# Nanobody mutations against a TetR/AcrR family transcriptional regulator

The nanobody covered a helical surface on its target, a TetR/AcrR family transcriptional regulator. Arginines, aspartates and glutamates made up much of this patch, with valine, isoleucine, alanine and proline supplying nonpolar surface among them. All structures and outcomes described here came from model predictions, and none from experiment.

Target sequence: MDRSTDHRSQPGARPGPSRRTDAERNRTRILDTARTVLEQDPDASMQSIAKLTGIGQGTLYRNFPNREALVLAVHRRDVQDLIDAAPRLAAGSPPLVALRRWLDELGSYGRIKHGLAGALNSTTRERLATEGYDPVVDAMGTLLRACQQAGEVRADVTADDLLLLVGFLWRISPDENFETRSSHLLDLVMDALRRPAT

Starting nanobody sequence: QVQLQESGGGLVQPGGSLRLSCAASGFMFSDYGMSWVRQAPGEGREWVSRITGYSGYTFYADSVKGRFTIARDNVKNTLYLLMDSLKSDDTAVYYCARNPPFRIGFDSFDYWGQGTQVTVSS

Modelled complex:
């Protein structure tokens, strides 16, 4: 419940409820649509994204002053969702299942990140390449260690090693066979992790 | 300027219920995970619950599972804690706290509210 029980909007120092509601709804819609569009066409224009969201160009530019700001916001949301997925999956699944499902999420993230990198200037591209690395490795490590503590995965693999092993997720060309091929290669990685350490 | 303002605390009998609110301003609320943290008299701070920003996943300390519910309203920029089946051990100052982005741990907080007192006594 809002602390205020007043039937009137606050004085003109801040926007009324319907304005704030529209702004928050628009931001979420913009980011969702942008993610989908840029995944399929990394060169999509701000105008085409506005058209597909049904949001006026003025409103889009107020939320995201340029294409790079929009791409960075999409990336940051995806990284945060991936990090948050690790404890969620760990709580709701056996360790091996949690790790595999998280790697599926990582694949989706990696594909989008590679597509988006081409759309950015060199400074922003460098930030994308490094900003999410440590927290993603930490999230992977949490899931991997749970598997190792359960005796289900060999103890001699680090999260950094595993990230290298699944690097194909952002190196394989995104064609119609990508999903099937990626799933197969992840199955092979999981099989390799299950080998007993000597 | 980030601001977090809690309300809804008070005195309640064991077994009773309270609903805490935290009004947030000065940042894009939906971009951040939010937590409730409590501090009983003479004790350190204890993390109580967390909710993620966009996805809305919830996490609870074992001491409150099944009794407390965290929720957020990203339209009103408000965080809630619905507290049921209250016990004397729940007596504490309850703080609304923002989680910094890109952290996996539940013990990292970059901004805090002033707190609201919850007292459970017969």
């Amino acid at each position: 419940m809002d602390r205020s029980t007043d039937h009137r909007s606050q004085p003109g120092a801040r926007p009324g409820p319907s304005r704030r509601t529209d702004a928050e709804r628009n931001r979420t819609r913009i980011l969702d649509t942008a993610r989908t569009v840029l995944e399929q066409d990394p060169d999509a224009s701000m105008q085409s994204i506005a058209k597909l969201t049904g949001i006026g160009q003025g409103t889009l530019y107020r939320n995201f002053p340029n294409r790079e700001a929009l791409v960075l916001a999409v990336h940051r949301r995806d990284v945060q969702d991936l990090i948050d997925a690790a404890p969620r999956l760990a709580a709701g699944s056996p360790p091996l299942v949690a790790l595999r499902r998280w790697l599926d999420e990582l694949g989706s993230y990696g594909r989008i990140k590679h597509g988006l990198a081409g759309a950015l200037n060199s400074t922003t591209r460098e930030r994308l390449a490094t900003e999410g690395y440590d927290p993603v490795v930490d999230a992977m490590g949490t899931l991997l260690r749970a598997c190792q503590q359960a005796g289900e995965v060999r103890a001699d693999v680090t999260a950094d090693d595993l990230l290298l092993l699944v690097g194909f997720l952002w190196r394989i060309s995104p064609d119609e066979n990508f999903e099937t091929r990626s799933s197969h290669l992840l199955d092979l990685v999981m099989d390799a992790l299950r080998r007993p350490a000597t | 300027q980030v601001q977090l303002q809690e309300s809804g605390g008070g005195l309640v009998q064991p077994g009773g219920s309270l609903r805490l609110s935290c009004a947030a301003s000065g940042f894009m609320f939906s971009d951040y995970g939010m937590s409730w943290v409590r501090q009983a008299p003479g004790e350190g701070r204890e993390w109580v619950s967390r909710i993620t920003g966009y996805s809305g996943y919830t996490f609870y300390a074992d001491s409150v599972k099944g009794r407390f519910t965290i929720a957020r309203d990203n339209v009103k920029n408000t965080l809630y804690l619905l507290m049921d089946s209250l016990k004397s051990d729940d007596t504490a100052v309850y703080y609304c706290a923002r989680n910094p982005p890109f952290r996996i741990g539940f013990d990292s907080f970059d901004y805090w509210g002033q707190g609201t007192q919850v007292t459970v006594s017969s």

In the starting model, the binder's CDR1 met target R27 through M28 and a salt bridge from D31, while binder S30 hydrogen-bonded to target E24. In CDR2, R50 formed a salt bridge with target D84, T52 and Y54 rested on target D84 and R77 respectively, and S55 hydrogen-bonded to target D81. Binder Y57 and F59 lay against target R88, with F59 also covering target P87. From CDR3, F102 settled among target R76, V79, I83, E131 and P135, and I104 touched target P87 and A139.

## S to R at position 30 and I to V at position 104

The first variant combined S to R at position 30 with I to V at position 104, and it was predicted to weaken binding. The starting design remained the baseline.

Binder S30 in CDR1 had hydrogen-bonded to target E24, and I104 in CDR3 had rested against target P87 and A139. The variant could not be placed reliably, so its contacts were unknown. Valine's shorter reach, or an added positive charge near target R27, may have been responsible, but neither mutation was tested alone.

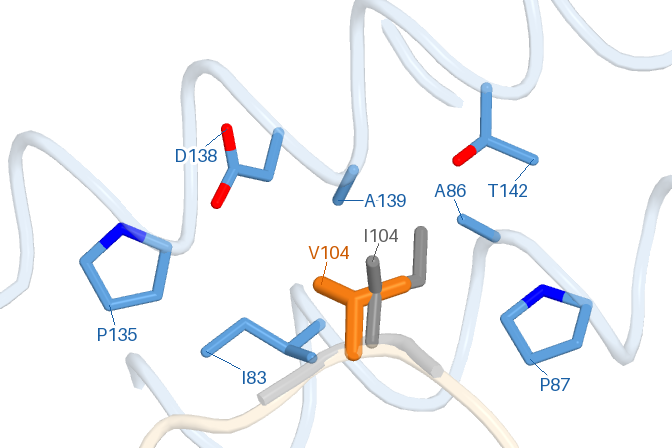
I to V at position 104 near target I83, P87 and A139, with the old side chain in gray, the new one in orange and target residues in blue. Each close-up shows one of several predicted models, with close polar atoms joined by dashes; the text follows the consensus of the predictions, so the two can differ.

## P to Q at position 101

With P to Q at position 101, in CDR3, the modelled interface improved, and this variant became the baseline.

Proline had only grazed target Q80, and glutamine did the same, so the contacts did not explain the gain. Proline restricts the backbone, and replacing it may have let the loop sit more comfortably around neighbouring binder F102.

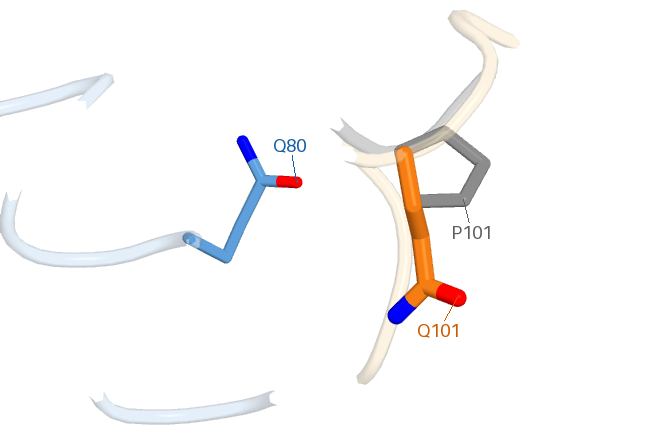
P to Q at position 101, beside target Q80.

## D to N at position 31

Changing D to N at position 31, in CDR1, was expected to reduce affinity sharply. The baseline kept its aspartate.

Binder D31 had formed a salt bridge with target R27, and with asparagine the model found no dependable binding arrangement. Asparagine is nearly the same size as aspartate and can still form hydrogen bonds, but it is neutral. The result therefore suggested that the negative charge itself mattered.

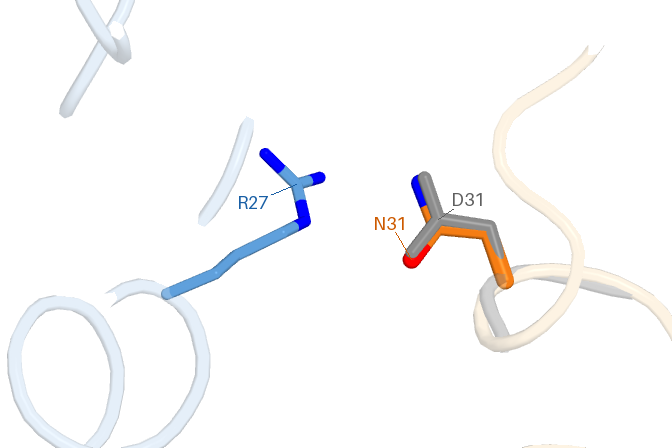
D to N at position 31 beside target R27, with the variant laid onto the baseline's pose.

## D to N at position 31 and Q to P at position 101

Pairing D to N at position 31 with Q to P at position 101 made the nanobody far less likely to bind, by the model. Neither mutation was kept.

The pair removed the charge facing target R27 and restored proline where glutamine had brushed target Q80. No trustworthy complex emerged. Asparagine had already caused a large loss alone, so any further cost of the proline could not be judged.

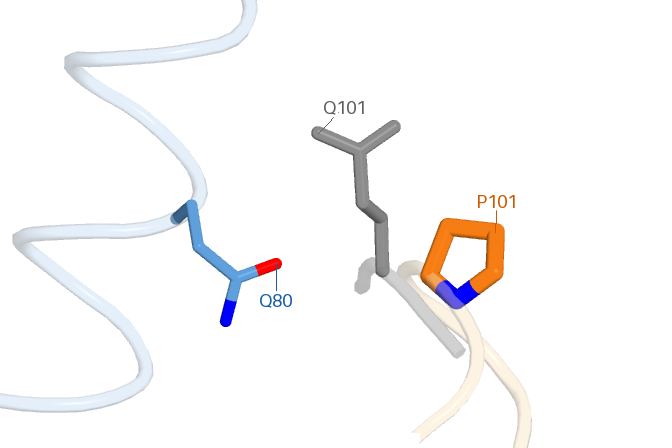
Q to P at position 101 near target Q80, superimposed on the baseline's pose.

## S to R at position 30 and Y to Q at position 57

With S to R at position 30 and Y to Q at position 57, the modelled interaction became much weaker, and the baseline stood.

In this baseline, binder S30 had no persistent partner, while Y57 in CDR2 lay against target R88. The variant's position on the target was uncertain. A tyrosine ring offers arginine a broad, flat face that glutamine lacks, which could account for the loss, although the new arginine in CDR1 may also have contributed.

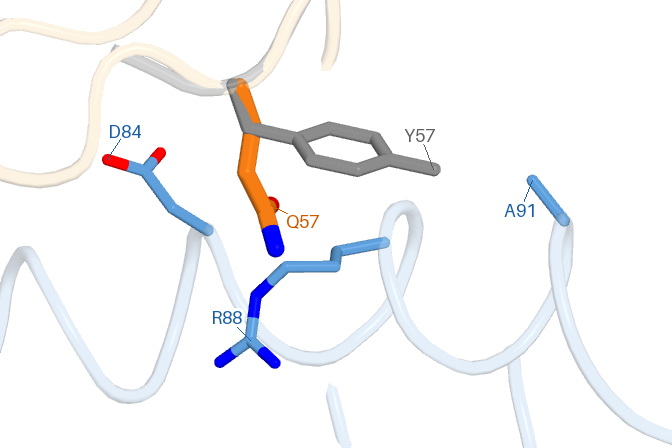
Y to Q at position 57 with target D84, R88 and A91, overlaid on the baseline's pose.

## D to K at position 31 and F to Y at position 59

A variant carrying D to K at position 31 and F to Y at position 59 was predicted to weaken binding greatly and was set aside.

Binder D31 had paired with target R27, and F59 had covered target P87 and R88. The model gave no reliable placement for their replacements. Lysine put a positive charge where a negative one had faced arginine, making repulsion plausible, but this variant could not separate that effect from the tyrosine's.

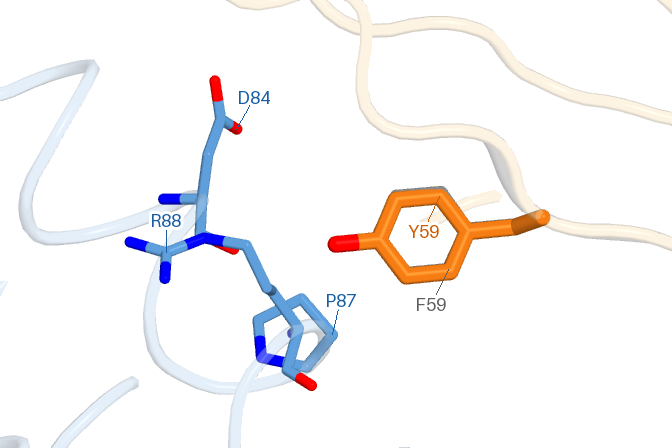
F to Y at position 59 with target D84, P87 and R88, shown in the baseline's pose.

## M to E at position 28 and S to Y at position 30

Together, M to E at position 28 and S to Y at position 30 were expected to enhance affinity. Both CDR1 mutations entered the baseline, alongside Q101.

Binder E28 kept methionine's packing against target R27 and added a salt bridge to it. Binder Y30 reached target T28 and L31, where the small serine had made no lasting contact. Elsewhere, binder Y54 gained contact with target Q80. Charge pairing and wider surface coverage were both reasonable explanations, and this variant alone could not distinguish them.

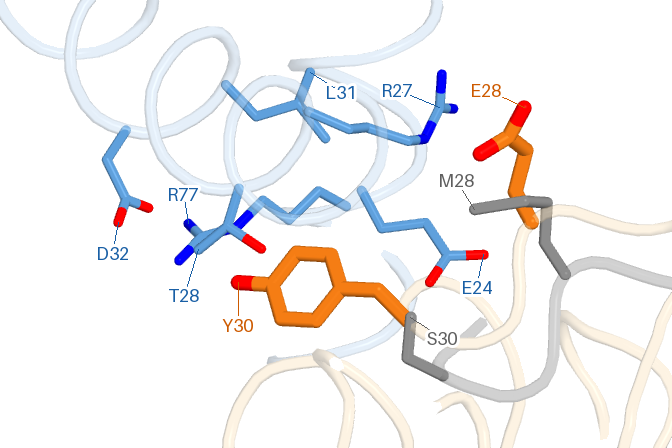
M to E at position 28 and S to Y at position 30, with target E24, R27, T28 and L31.

## Y to H at position 54 and F to W at position 59

After Y to H at position 54 and F to W at position 59, both in CDR2, the modelled interface deteriorated badly. The baseline was unchanged.

Binder H54 retained tyrosine's contact with target R77, lost that with Q80 and hydrogen-bonded to target D81. Binder W59 still covered target P87 and R88 and added a hydrogen bond to the P87 backbone. However, the nanobody shifted: its I104 came against target P87, and its S55 lost the hydrogen bond to target D81. The new bonds apparently did not compensate for the disturbed fit, which either mutation could have caused.

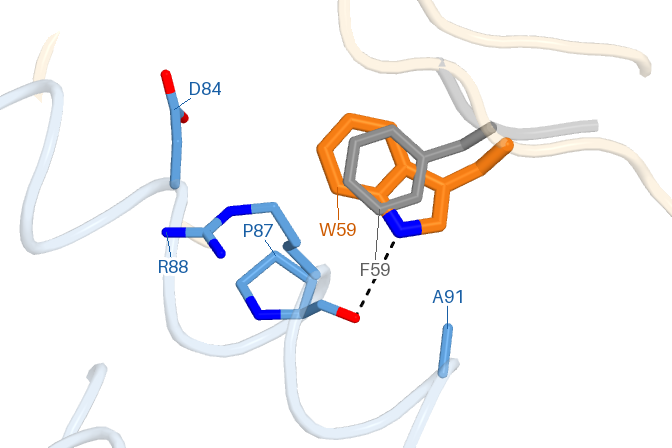
F to W at position 59, with target D84, P87, R88 and A91.

## R to Y at position 50 and F to T at position 102

By the model, R to Y at position 50 plus F to T at position 102 left the nanobody much less likely to bind. Both were discarded.

Binder R50 in CDR2 had formed a salt bridge with target D84. In CDR3, F102 had nestled among target R76, V79, Q80, I83, E131 and P135, with its backbone hydrogen-bonded to Q80. The variant yielded no convincing complex. Tyrosine lacks arginine's charge, and threonine fills far less space than phenylalanine, so either loss might have been decisive.

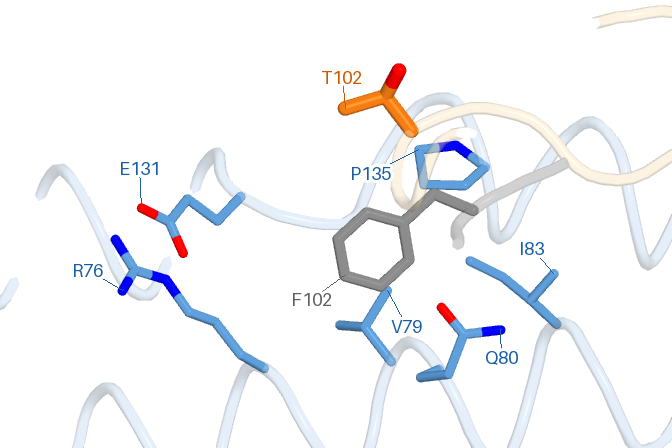
F to T at position 102, among target R76, V79, Q80, I83 and P135.

## F to Y at position 59

On its own, F to Y at position 59 was predicted to weaken binding severely, so the baseline retained phenylalanine.

The ring had rested on target P87 and R88, and adding a hydroxyl left the model unable to settle on a binding arrangement. The site may have lacked room for a larger side chain, or the hydroxyl may have been buried without a partner.

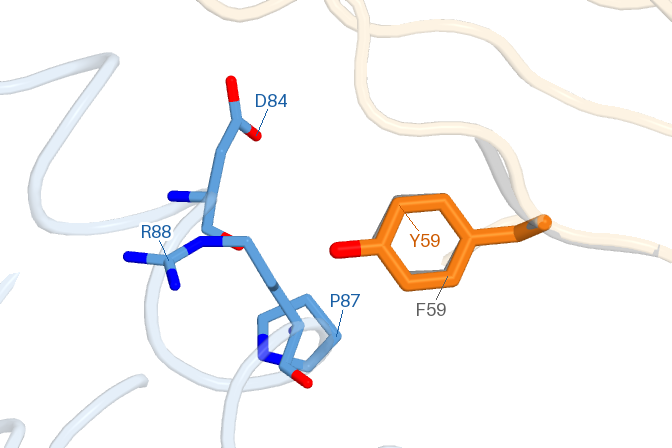
F to Y at position 59 near target D84, P87 and R88, laid onto the baseline's pose.

## E to M at position 28

Reverting E to M at position 28 left predicted binding about the same, and E28 stayed in the baseline.

Methionine gave up the salt bridge with target R27 but still lay against that residue. The bridge thus seemed dispensable, which pointed to binder Y30 as the main source of the earlier CDR1 gain.

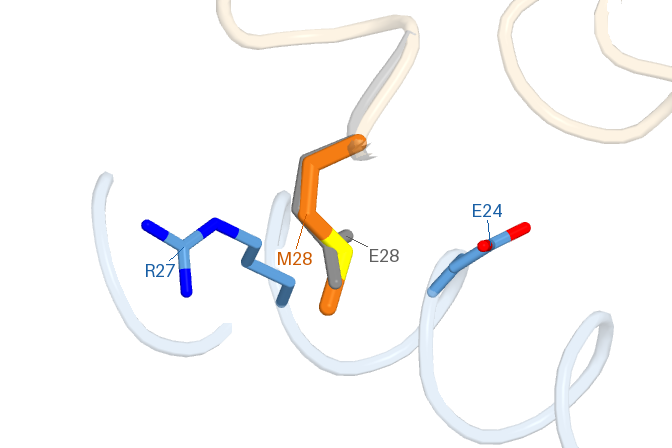
E to M at position 28, beside target E24 and R27.

## Y to R at position 57

The mutation Y to R at position 57 made the modelled interaction far weaker and was not carried forward.

Binder Y57 had both leaned on target R88 and hydrogen-bonded to it. With arginine there, the nanobody could not be positioned with confidence. Like charges probably repelled, and the loss of the aromatic face, shared with the earlier glutamine variant, may also have counted.

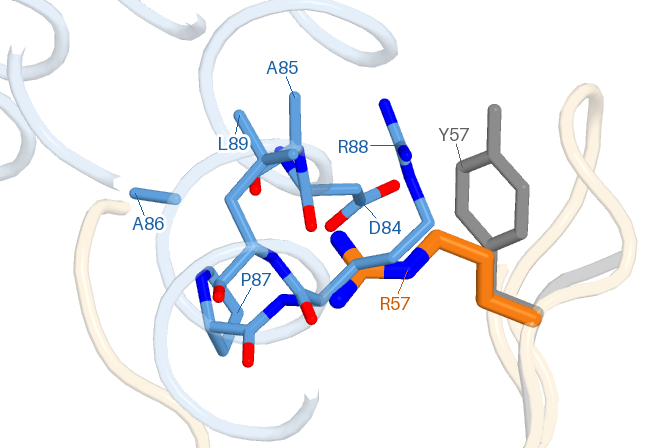
Y to R at position 57 with target D84, P87 and R88, superimposed on the baseline's pose.

## G to A at position 53

In CDR2, G to A at position 53 was predicted to strengthen binding, and the variant became the baseline.

Glycine had skimmed target D81, whereas alanine lightly touched target Q80, D81 and D84. Binder S55 gained a backbone hydrogen bond to target D81, while framework V75 lost its contact with target T21. The methyl group may have filled a small gap or steadied the loop, since alanine allows fewer backbone conformations than glycine.

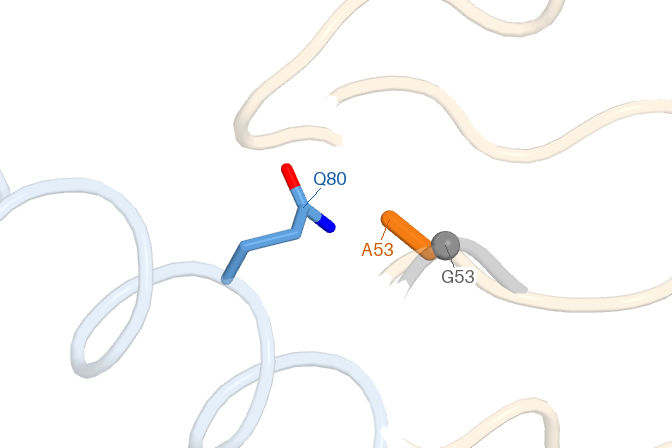
G to A at position 53, next to target Q80.

## E to M at position 28, with A53 present

Repeating E to M at position 28 on the new baseline made no appreciable difference to expected affinity. Glutamate was again retained.

Methionine lay against target E24 and R27, in place of glutamate's packing and salt bridge with R27. As before, a side chain resting on the arginine appeared sufficient, charged or not.

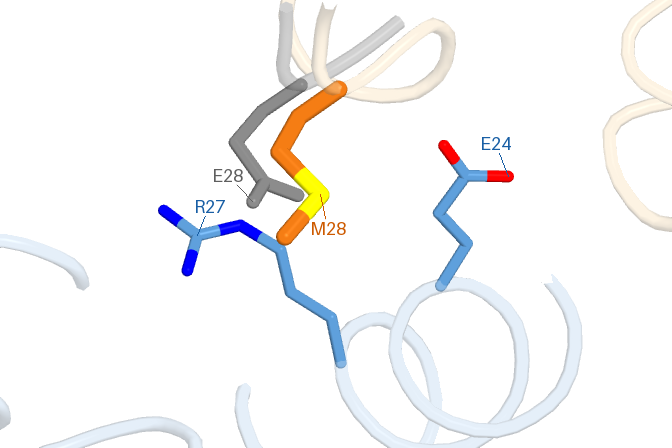
E to M at position 28, with target E24 and R27.

## Y to E at position 54

Mutating Y to E at position 54, in CDR2, was expected to reduce affinity greatly, and the baseline kept its tyrosine.

Binder Y54 had lain across target R77, Q80 and D81, whereas the glutamate variant had no dependable placement. Although glutamate could in principle pair with target R77, it would also bring a negative charge close to target D81. Like the earlier histidine, it is smaller than tyrosine and may have covered too little of this helix.

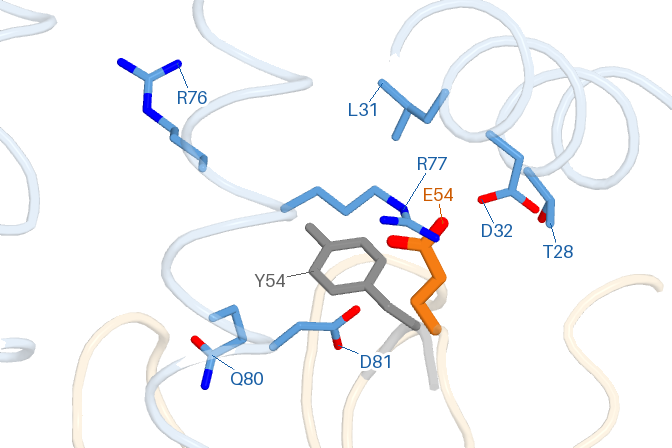
Y to E at position 54 with target R77, Q80 and D81, overlaid on the baseline's pose.

## F to W at position 102 and F to Y at position 106

With F to W at position 102 and F to Y at position 106, both in CDR3, the modelled interface deteriorated, and the baseline held.

Binder W102 preserved phenylalanine's contacts with target R76, V79, Q80, I83 and P135 and added a hydrogen bond to the R76 backbone. Binder Y106, however, scarcely reached target P87, on which F106 had rested, and binder E28 lost its packing and salt bridge with target R27. The larger side chains may have subtly altered the fit, but their effects were not separated.

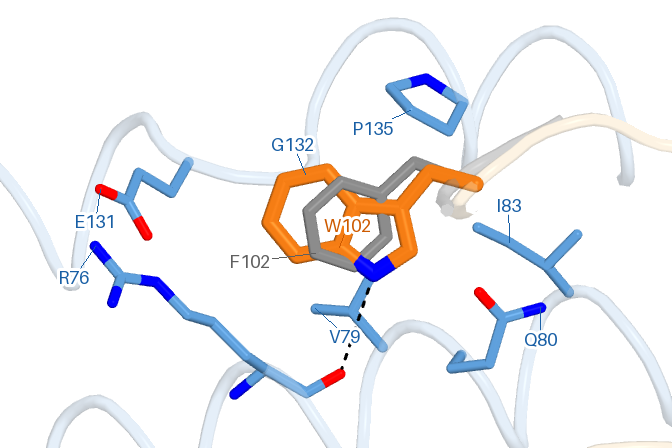
F to W at position 102, among target R76, V79, Q80, I83 and P135.

## The design with E28, Y30, A53 and Q101

The best design overall carried M to E at position 28, S to Y at position 30, G to A at position 53 and P to Q at position 101. By the model, it was far more likely to bind than the starting nanobody, and its interface was predicted with confidence.

Final nanobody sequence: QVQLQESGGGLVQPGGSLRLSCAASGFEFYDYGMSWVRQAPGEGREWVSRITAYSGYTFYADSVKGRFTIARDNVKNTLYLLMDSLKSDDTAVYYCARNPQFRIGFDSFDYWGQGTQVTVSS

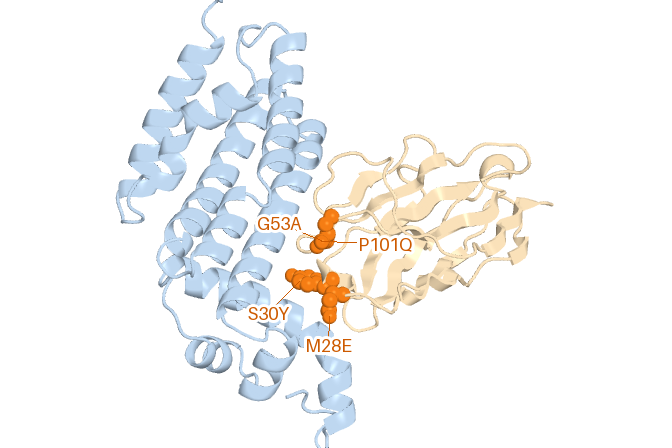
The whole final complex, with the target in pale blue, the binder in pale orange and side chains that differ from the start as orange spheres.

## What the predictions favored

The clearest preferences on the binder were a negative charge at position 31 facing target R27, tyrosine at 54 across target R77, Q80 and D81, tyrosine at 57 against target R88, and phenylalanine at 59 over target P87 and R88. The predictions also favored tyrosine at 30 against target T28 and L31, alanine over glycine at 53, and glutamine over proline at 101. Glutamate and methionine served about equally at 28.

Binder R50 paired with target D84, while the nonpolar F102, I104 and F106 together covered target V79, I83, P87, P135 and A139. The predictions supported keeping these four residues, though each was changed only alongside another mutation.

The single changes to avoid were neutralizing position 31, placing glutamate at 54 or arginine at 57, and adding a hydroxyl at 59. Paired mutations that included arginine at 30, or tryptophan at 59 or 102, were also disfavored, even where they added hydrogen bonds.